The target was the bacterial peptide methionine sulfoxide reductase MsrA.

Target sequence: MNRHISSIAMLTALLSPPLQAQSFKYETAILAGGCFWCVESDYEKLDGVVDAISGYTDGHLDMPSYEEVSMGGTGHIEAVEVIYDPKRVSYDEILDYFWRHIDPTRDDGQFCDRGPQYRPVIFYRGSKQKAAAYQSLSKLRQNKPFEAQIKVELKPVATFYPAEEYHQDYYLKNPVRYKYYRYACRRDQRVESLWGSH

Starting binder sequence: MKIKEYIAMLADLLIEVLKGGDEIAEKLKKTEDNIEELYRDNPNFDIEELKADHAKLKELIAAGDVEGAKAQIFKMVDKLEPVDNQ

The two are predicted to dock like this:
Amino acid sequence: MNRHISSIAMLTALLSPPLQAQSFKYETAILAGGCFWCVESDYEKLDGVVDAISGYTDGHLDMPSYEEVSMGGTGHIEAVEVIYDPKRVSYDEILDYFWRHIDPTRDDGQFCDRGPQYRPVIFYRGSKQKAAAYQSLSKLRQNKPFEAQIKVELKPVATFYPAEEYHQDYYLKNPVRYKYYRYACRRDQRVESLWGSH
Amino acid sequence: MKIKEYIAMLADLLIEVLKGGDEIAEKLKKTEDNIEELYRDNPNFDIEELKADHAKLKELIAAGDVEGAKAQIFKMVDKLEPVDNQ
């Protein structure tokens, strides 16, 4: 996978024909599942995902910093903008992956991270994603192998603010610290307890 | 051996130490045995310092000092990935 969609240089600056409007071939999903380092890592491993961008959304403050969100009071939630090729992975499959990579039974945070900025949310864009998200939630409620109530909120998208560059691709830039954090947080162990080992 | 590959071995060792697994000795030996190959491909490193750092890690693991071993692995990683990540 290319690391970032912005890899194309401004080749059109020197008398090249402008890149014509090509059919937009990627779609986006905005998902909050706790620490965005982990959500970003998980989605960048899903076949058909082109990129995943860690950021903040749904709060009152424009262009918030990590520190401002962490202090609370902004209303912002840590989220990931998942950019995917709809010919390779569908929005329904993006949501199925979401359910298996977060704790859908907790809304006071996720795993070791507590606080409203870590609550799980599916942010839908437009009527098609809204319908798909509610259908996915209904299917999960019918088929889940665990008894606990699903506490994931479904909301319309709000402005998404990319997080500081330090946070992007953290799992690649800081693999030892990331692996320690993920293990100490018990993220994978909790998900396994909900769904089983296979 | 590339620096990234050696750092991955340290990460695997760290996880094994944290979980109290049965592969600690194997993974510790792997990180020790690969010091010479790492130095061969990266001769600007201070191999004697790397060996000393690894010997300290060995002592901490043998003593069951999990927090000390974690801190030592982070120290070693910081030395292997100089300044441009800080």

All structures and effects on binding described here were computed with a predictive model rather than measured.

## Round 1: L18V+I73L

Binder Leu18, in helix 1, rested against target Tyr180 and Tyr183, while binder Ile73, in helix 4, only grazed target Val176. Changing both lowered predicted affinity, and the starting design remained the current lead. The model could not place the variant reliably, and the loss could not be assigned to either change from this round alone.

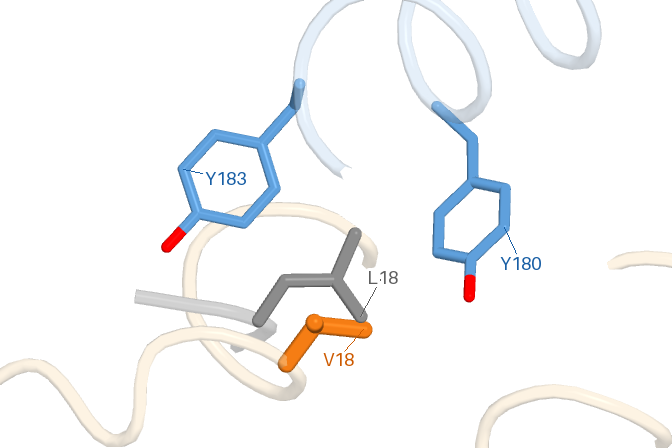
L18V beside target Tyr180 and Tyr183, with the old side chain in gray, the new one in orange and target residues in blue. The close-ups each come from a single predicted structure, whose polar contacts are dashed; the description keeps to bonds found in a majority of the models.

## Round 2: F74L

Phe74, in binder helix 4, lay against target Val176, Arg177 and Tyr180. With leucine there, the design was less likely to bind, by the model. No dependable complex emerged, possibly because leucine cannot cover as much surface as a flat aromatic ring.

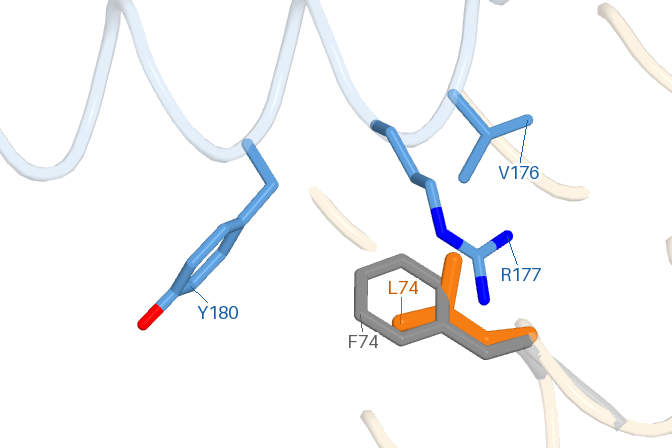
F74L laid onto the current lead's pose, with target Val176, Arg177 and Tyr180.

## Round 3: L18S

Serine replaced binder Leu18, which contacted target Tyr180 and Tyr183. Predicted affinity fell, and the binder's position became uncertain. Serine may have been too small to engage the two tyrosines usefully.

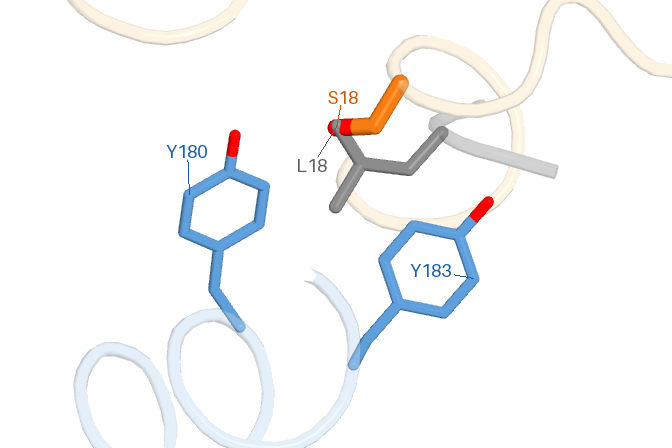
L18S with target Tyr180 and Tyr183.

## Round 4: L18V

The same leucine, next to the two target tyrosines, was changed to valine alone. Predicted affinity was essentially unchanged, and the current lead was kept. Val18 still touched both rings, and binder Leu14 gained contact with target Tyr180, so a somewhat smaller hydrophobic residue appeared adequate. This implicated I73L, alone or in combination, in the loss seen in round 1.

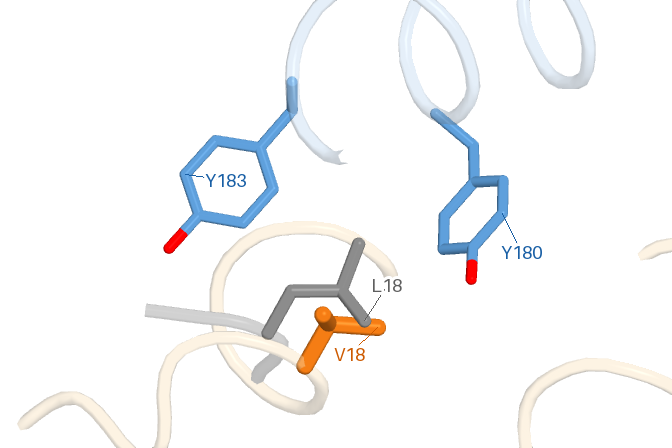
L18V with target Tyr180 and Tyr183.

## Round 5: L14F

Binder Leu14, in helix 1, made only marginal contact with target Val176 and Tyr180. The model rated a phenylalanine variant less likely to bind and gave it no settled binding mode. The larger, more rigid ring may have been hard to accommodate between the binder and the target helix.

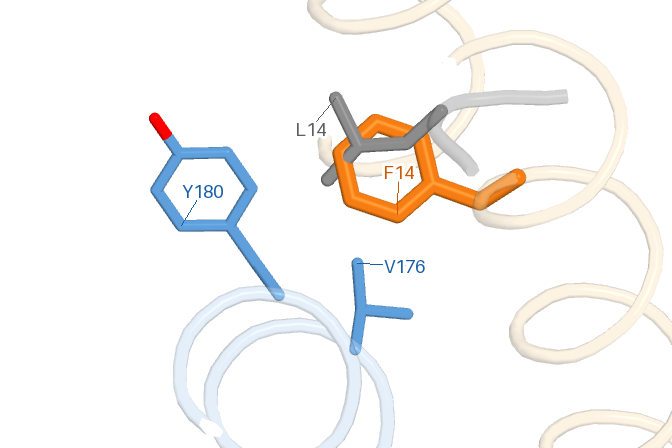
L14F with target Val176 and Tyr180.

## Round 6: I15V

This change removed one carbon from binder Ile15, which sat in helix 1 against target Lys179 and Tyr183. The result was lower predicted affinity. No reliable contacts could be read, but isoleucine's extra reach plausibly helped it meet the lysine's hydrocarbon stem and the tyrosine ring.

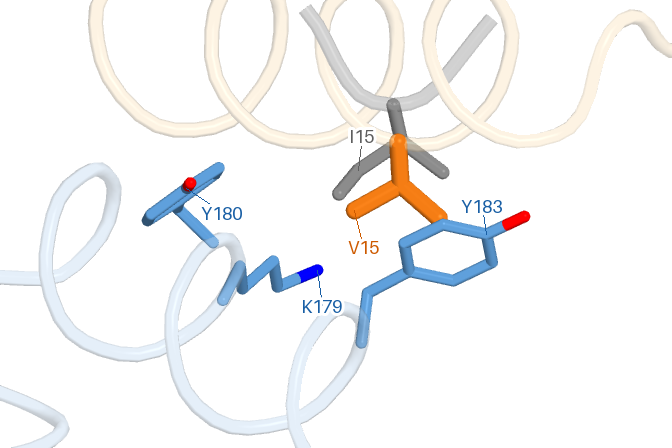
I15V with target Lys179, Tyr180 and Tyr183.

## Round 7: F74E

Glutamate took the place of binder Phe74, the ring adjoining target Val176, Arg177 and Tyr180. Binding became less likely, by the model, and the complex was poorly defined. Glutamate could in principle pair with the arginine, but any such attraction apparently did not make up for the lost aromatic surface.

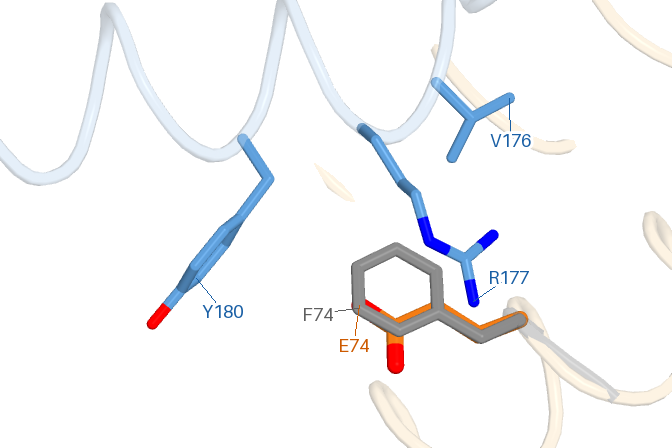
F74E laid onto the current lead's pose, with target Val176, Arg177 and Tyr180.

## Round 8: F74D+V77F

Two residues of binder helix 4 changed together: Phe74, which contacted target Val176, Arg177 and Tyr180, and Val77, which also met Val176. Predicted affinity dropped, and the model found no convincing arrangement. Removing the ring at position 74 or crowding position 77 could each have contributed.

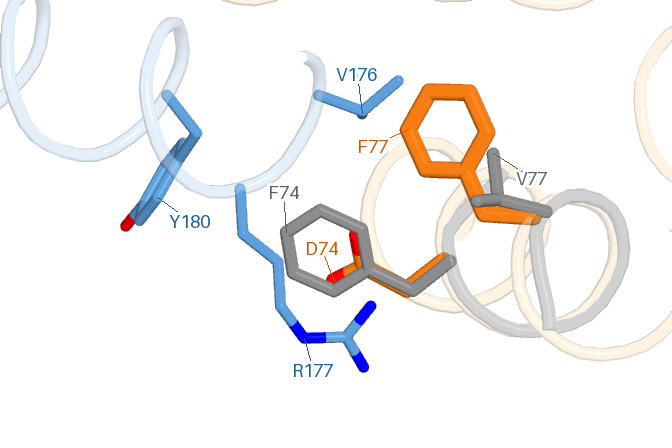
F74D+V77F laid onto the current lead's pose, with target Val176, Arg177 and Tyr180.

## Round 9: I73W

Tryptophan replaced binder Ile73, which only brushed target Val176. By the model, this variant was less likely to bind, so the starting design was still the current lead. The variant could not be positioned with confidence. A bulky indole at this position may have disturbed the binder's own packing or its approach to the target.

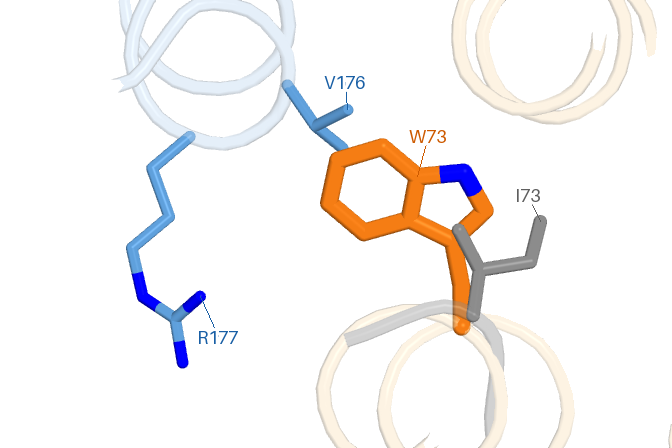
I73W laid onto the current lead's pose, with target Val176 and Arg177.

## Round 10: L18D+D84L

Binder Leu18, against target Tyr180 and Tyr183, became aspartate, while Asp84, in binder helix 4 with no consistent target contact, became leucine. Predicted affinity was far higher, and the variant became the current lead.

Asp18 stayed against both tyrosines and hydrogen-bonded to each, whereas Leu84 lightly touched target Pro175. Binder Ile7, Leu14 and Glu81 gained contacts with target Val176, Tyr180 and Pro175, respectively. Binder Lys70 lost its packing against target Tyr180, as did binder Phe74 against target Val176. A carboxylate accepting bonds from two tyrosine hydroxyls was a plausible source of the gain, although neither change was tested alone.

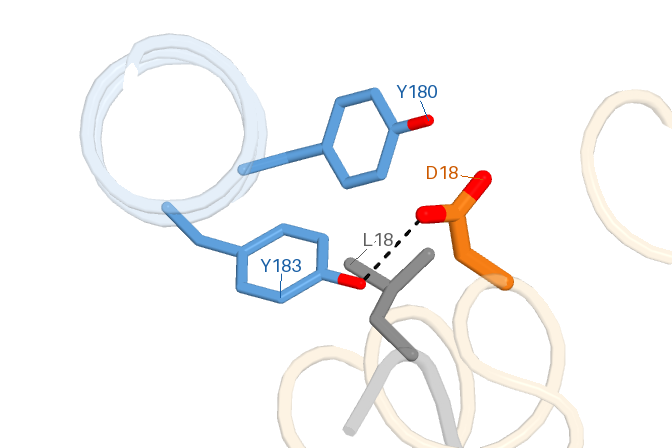
L18D with target Tyr180 and Tyr183.

## Round 11: I7P

Ile7, early in binder helix 1 and now resting on target Val176, was changed to proline. The model judged the design more likely to bind, and the change was carried forward. Pro7 only skimmed Val176, while binder Ala11 gained contact with target Lys179. Proline restricts the backbone and may have adjusted how the helix sat, but the contacts did not clearly explain the gain.

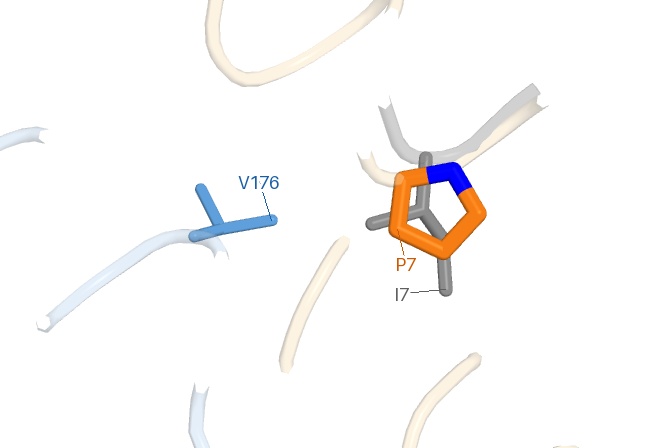
I7P with target Val176.

## Round 12: A11Q+E81D

Binder Ala11, in helix 1, sat against target Val176 and Lys179, and binder Glu81, in helix 4, lay just within reach of target Lys173 and Asn174. Lengthening the first and shortening the second gave much lower predicted affinity. No trustworthy structure resulted. Glutamine may have crowded a close approach, though the shorter acid could also have mattered.

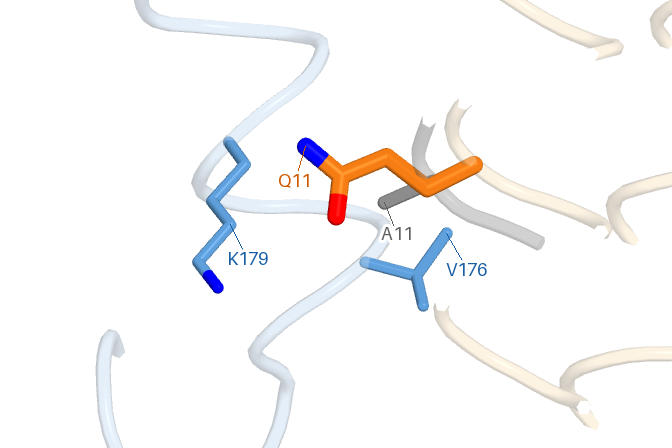
A11Q with target Val176 and Lys179.

## Round 13: A11F

Phenylalanine was introduced alone at binder Ala11, beside target Val176 and Lys179. The variant was far less likely to bind, by the model. Phe11 kept both contacts and reached target Tyr180, but binder Asp12 lost its salt bridge to Lys179, and binder Ile15 exchanged contact with Lys179 for Tyr180. The ring probably wedged the target lysine away from its partners, a cost that its own added contact did not repay.

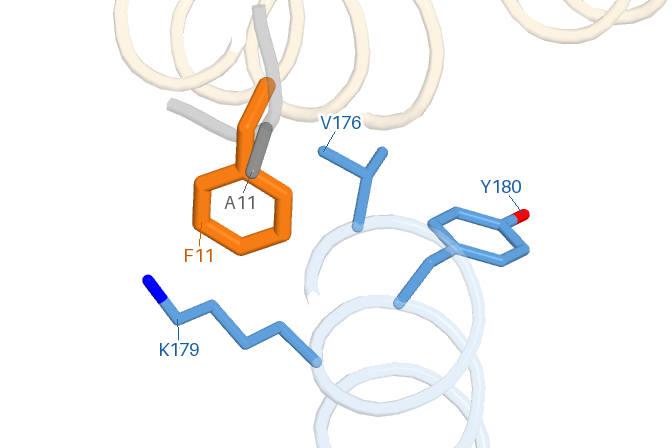
A11F with target Val176, Lys179 and Tyr180.

## Round 14: F74L

Leucine was tried at binder position 74 in the current lead, where phenylalanine contacted target Arg177 and Tyr180. Predicted affinity fell sharply. Leu74 retained the arginine contact but no longer reached the tyrosine, suggesting that contact between the two aromatic rings was important.

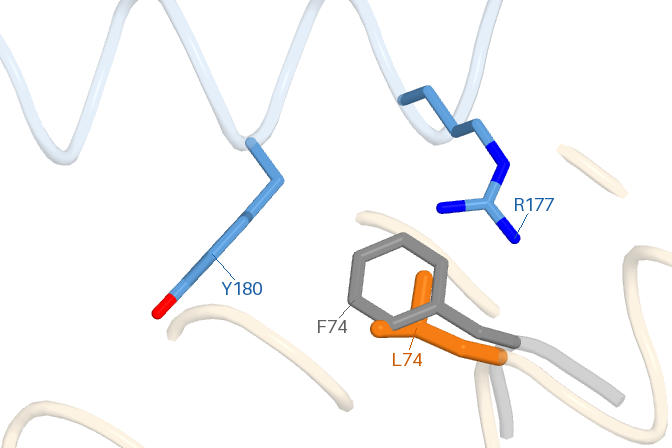
F74L with target Arg177 and Tyr180.

## Round 15: V77A

Binder Val77, facing target Val176 from helix 4, was trimmed to alanine. This raised predicted affinity, and the variant took over as the current lead. Ala77 still met Val176, and binder Lys70 regained its packing against target Tyr180. The smaller side chain may have let helix 4 settle more closely onto the target.

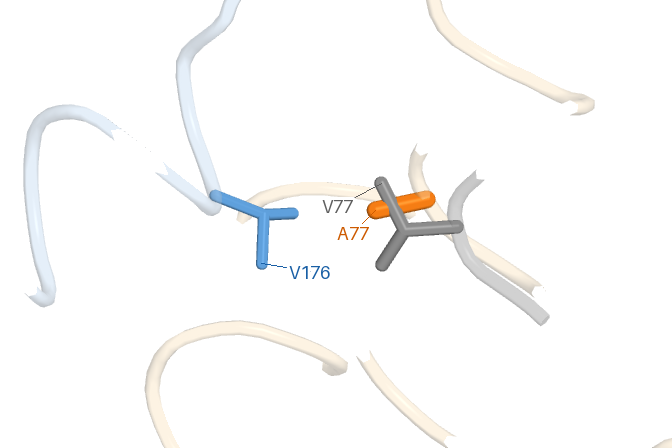
V77A with target Val176.

## Round 16: L14E

Glutamate replaced binder Leu14, which lay against target Tyr180 in the current lead. The model found binding much less likely and produced no well-defined complex. The change probably put a charge in a sheltered, nonpolar spot with no partner to compensate for lost water.

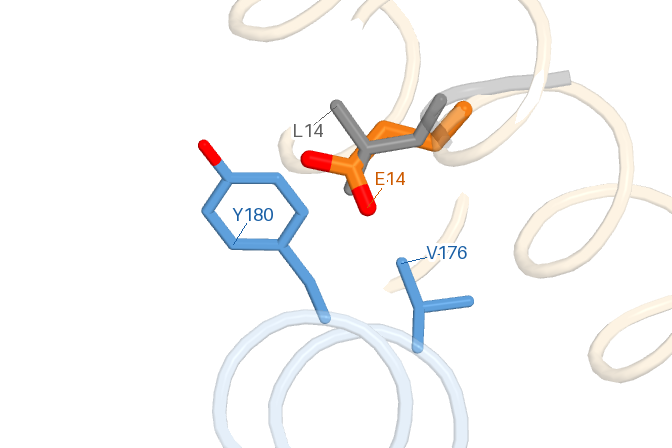
L14E with target Val176 and Tyr180.

## Round 17: F74L

Binder Phe74, still touching target Arg177 and Tyr180, was changed to leucine with Ala77 now present. Predicted affinity was lower, and phenylalanine was retained. Leu74 contacted only the arginine, and packing was also lost between binder Lys70 and target Tyr180 and between binder Glu81 and target Asn174. The ring therefore seemed to help seat other parts of helix 4 as well.

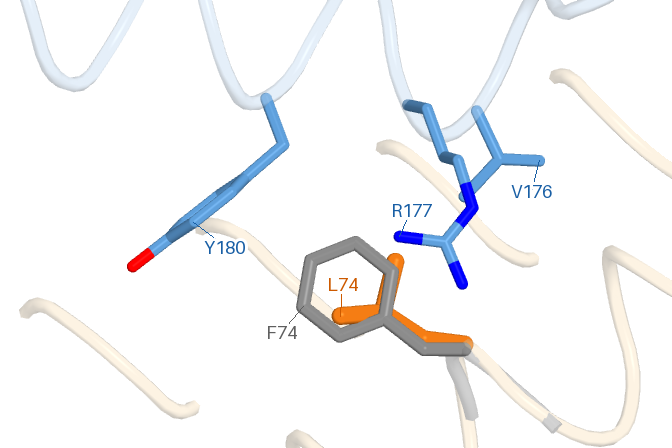
F74L with target Val176, Arg177 and Tyr180.

## Round 18: D18A+K70D

Binder Asp18 lay against and hydrogen-bonded to target Tyr180 and Tyr183, and binder Lys70, in helix 4, did the same with Tyr180. Replacing both made the design far less likely to bind, by the model, and the current lead stood. Ala18 kept only a nonpolar contact with Tyr180, Asp70 had no persistent target partner, and binder Asn85 lost contact with target Lys173. Losing the hydrogen bonds to the tyrosines was the likely cause, although the share of each change was unresolved.

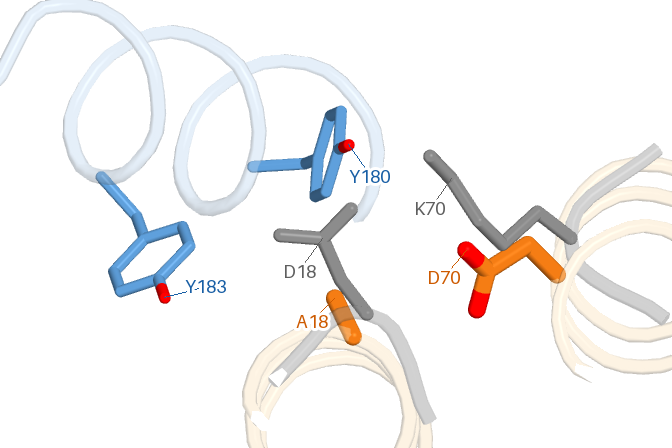
D18A+K70D with target Tyr180 and Tyr183.

## Final design and target preferences

The best design was that of round 15, which carried I7P+L18D+V77A+D84L. Its predicted affinity was far higher than that of the starting design, and its interface was modelled with confidence.

Final binder sequence: MKIKEYPAMLADLLIEVDKGGDEIAEKLKKTEDNIEELYRDNPNFDIEELKADHAKLKELIAAGDVEGAKAQIFKMADKLEPVLNQ

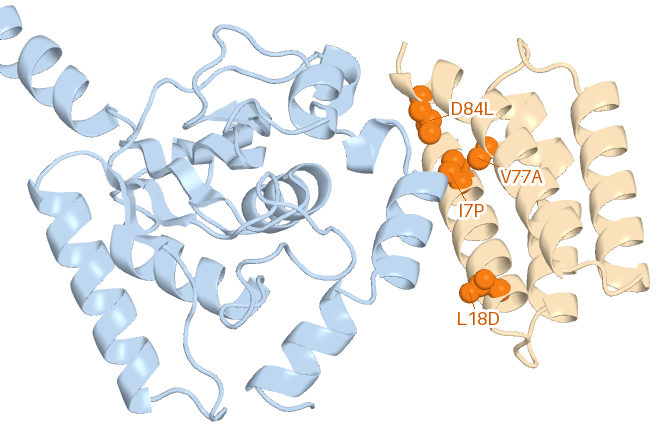
The whole final complex, with the target in pale blue, the binder in pale orange and side chains that differ from the start as orange spheres.

The predictions favored a binder that laid helices 1 and 4 along the largely helical target segment from Lys173 to Tyr183, with Tyr180 at the center. That tyrosine was best served by an aromatic ring at binder position 74, leucine at 14, and hydrogen-bonding partners at 18 and 70. Aspartate at 18 also bonded to target Tyr183, though it was only ever added or removed alongside another change. Isoleucine at 15 covered target Lys179 and Tyr183, and small alanines at 11 and 77 suited the close approach to target Val176.

Around this core, binder Asp12 and Asp78 formed salt bridges with target Lys179 and Arg177, respectively, although neither acid was varied. At the edge, binder Pro7, Glu81 and Leu84 met target Pro175, and binder Asn85 met target Lys173. Glu81 also contacted target Asn174 and hydrogen-bonded to the backbone of target Val176.

Among single binder changes, the predictions disfavored leucine or glutamate at 74, large aromatic residues at 11, 14 or 73, an acid at 14, valine at 15 and serine at 18. Overall, they favored small side chains where the helices came close, aromatic and aliphatic cover for the target's tyrosine rings, and polar groups placed where the target offered a partner.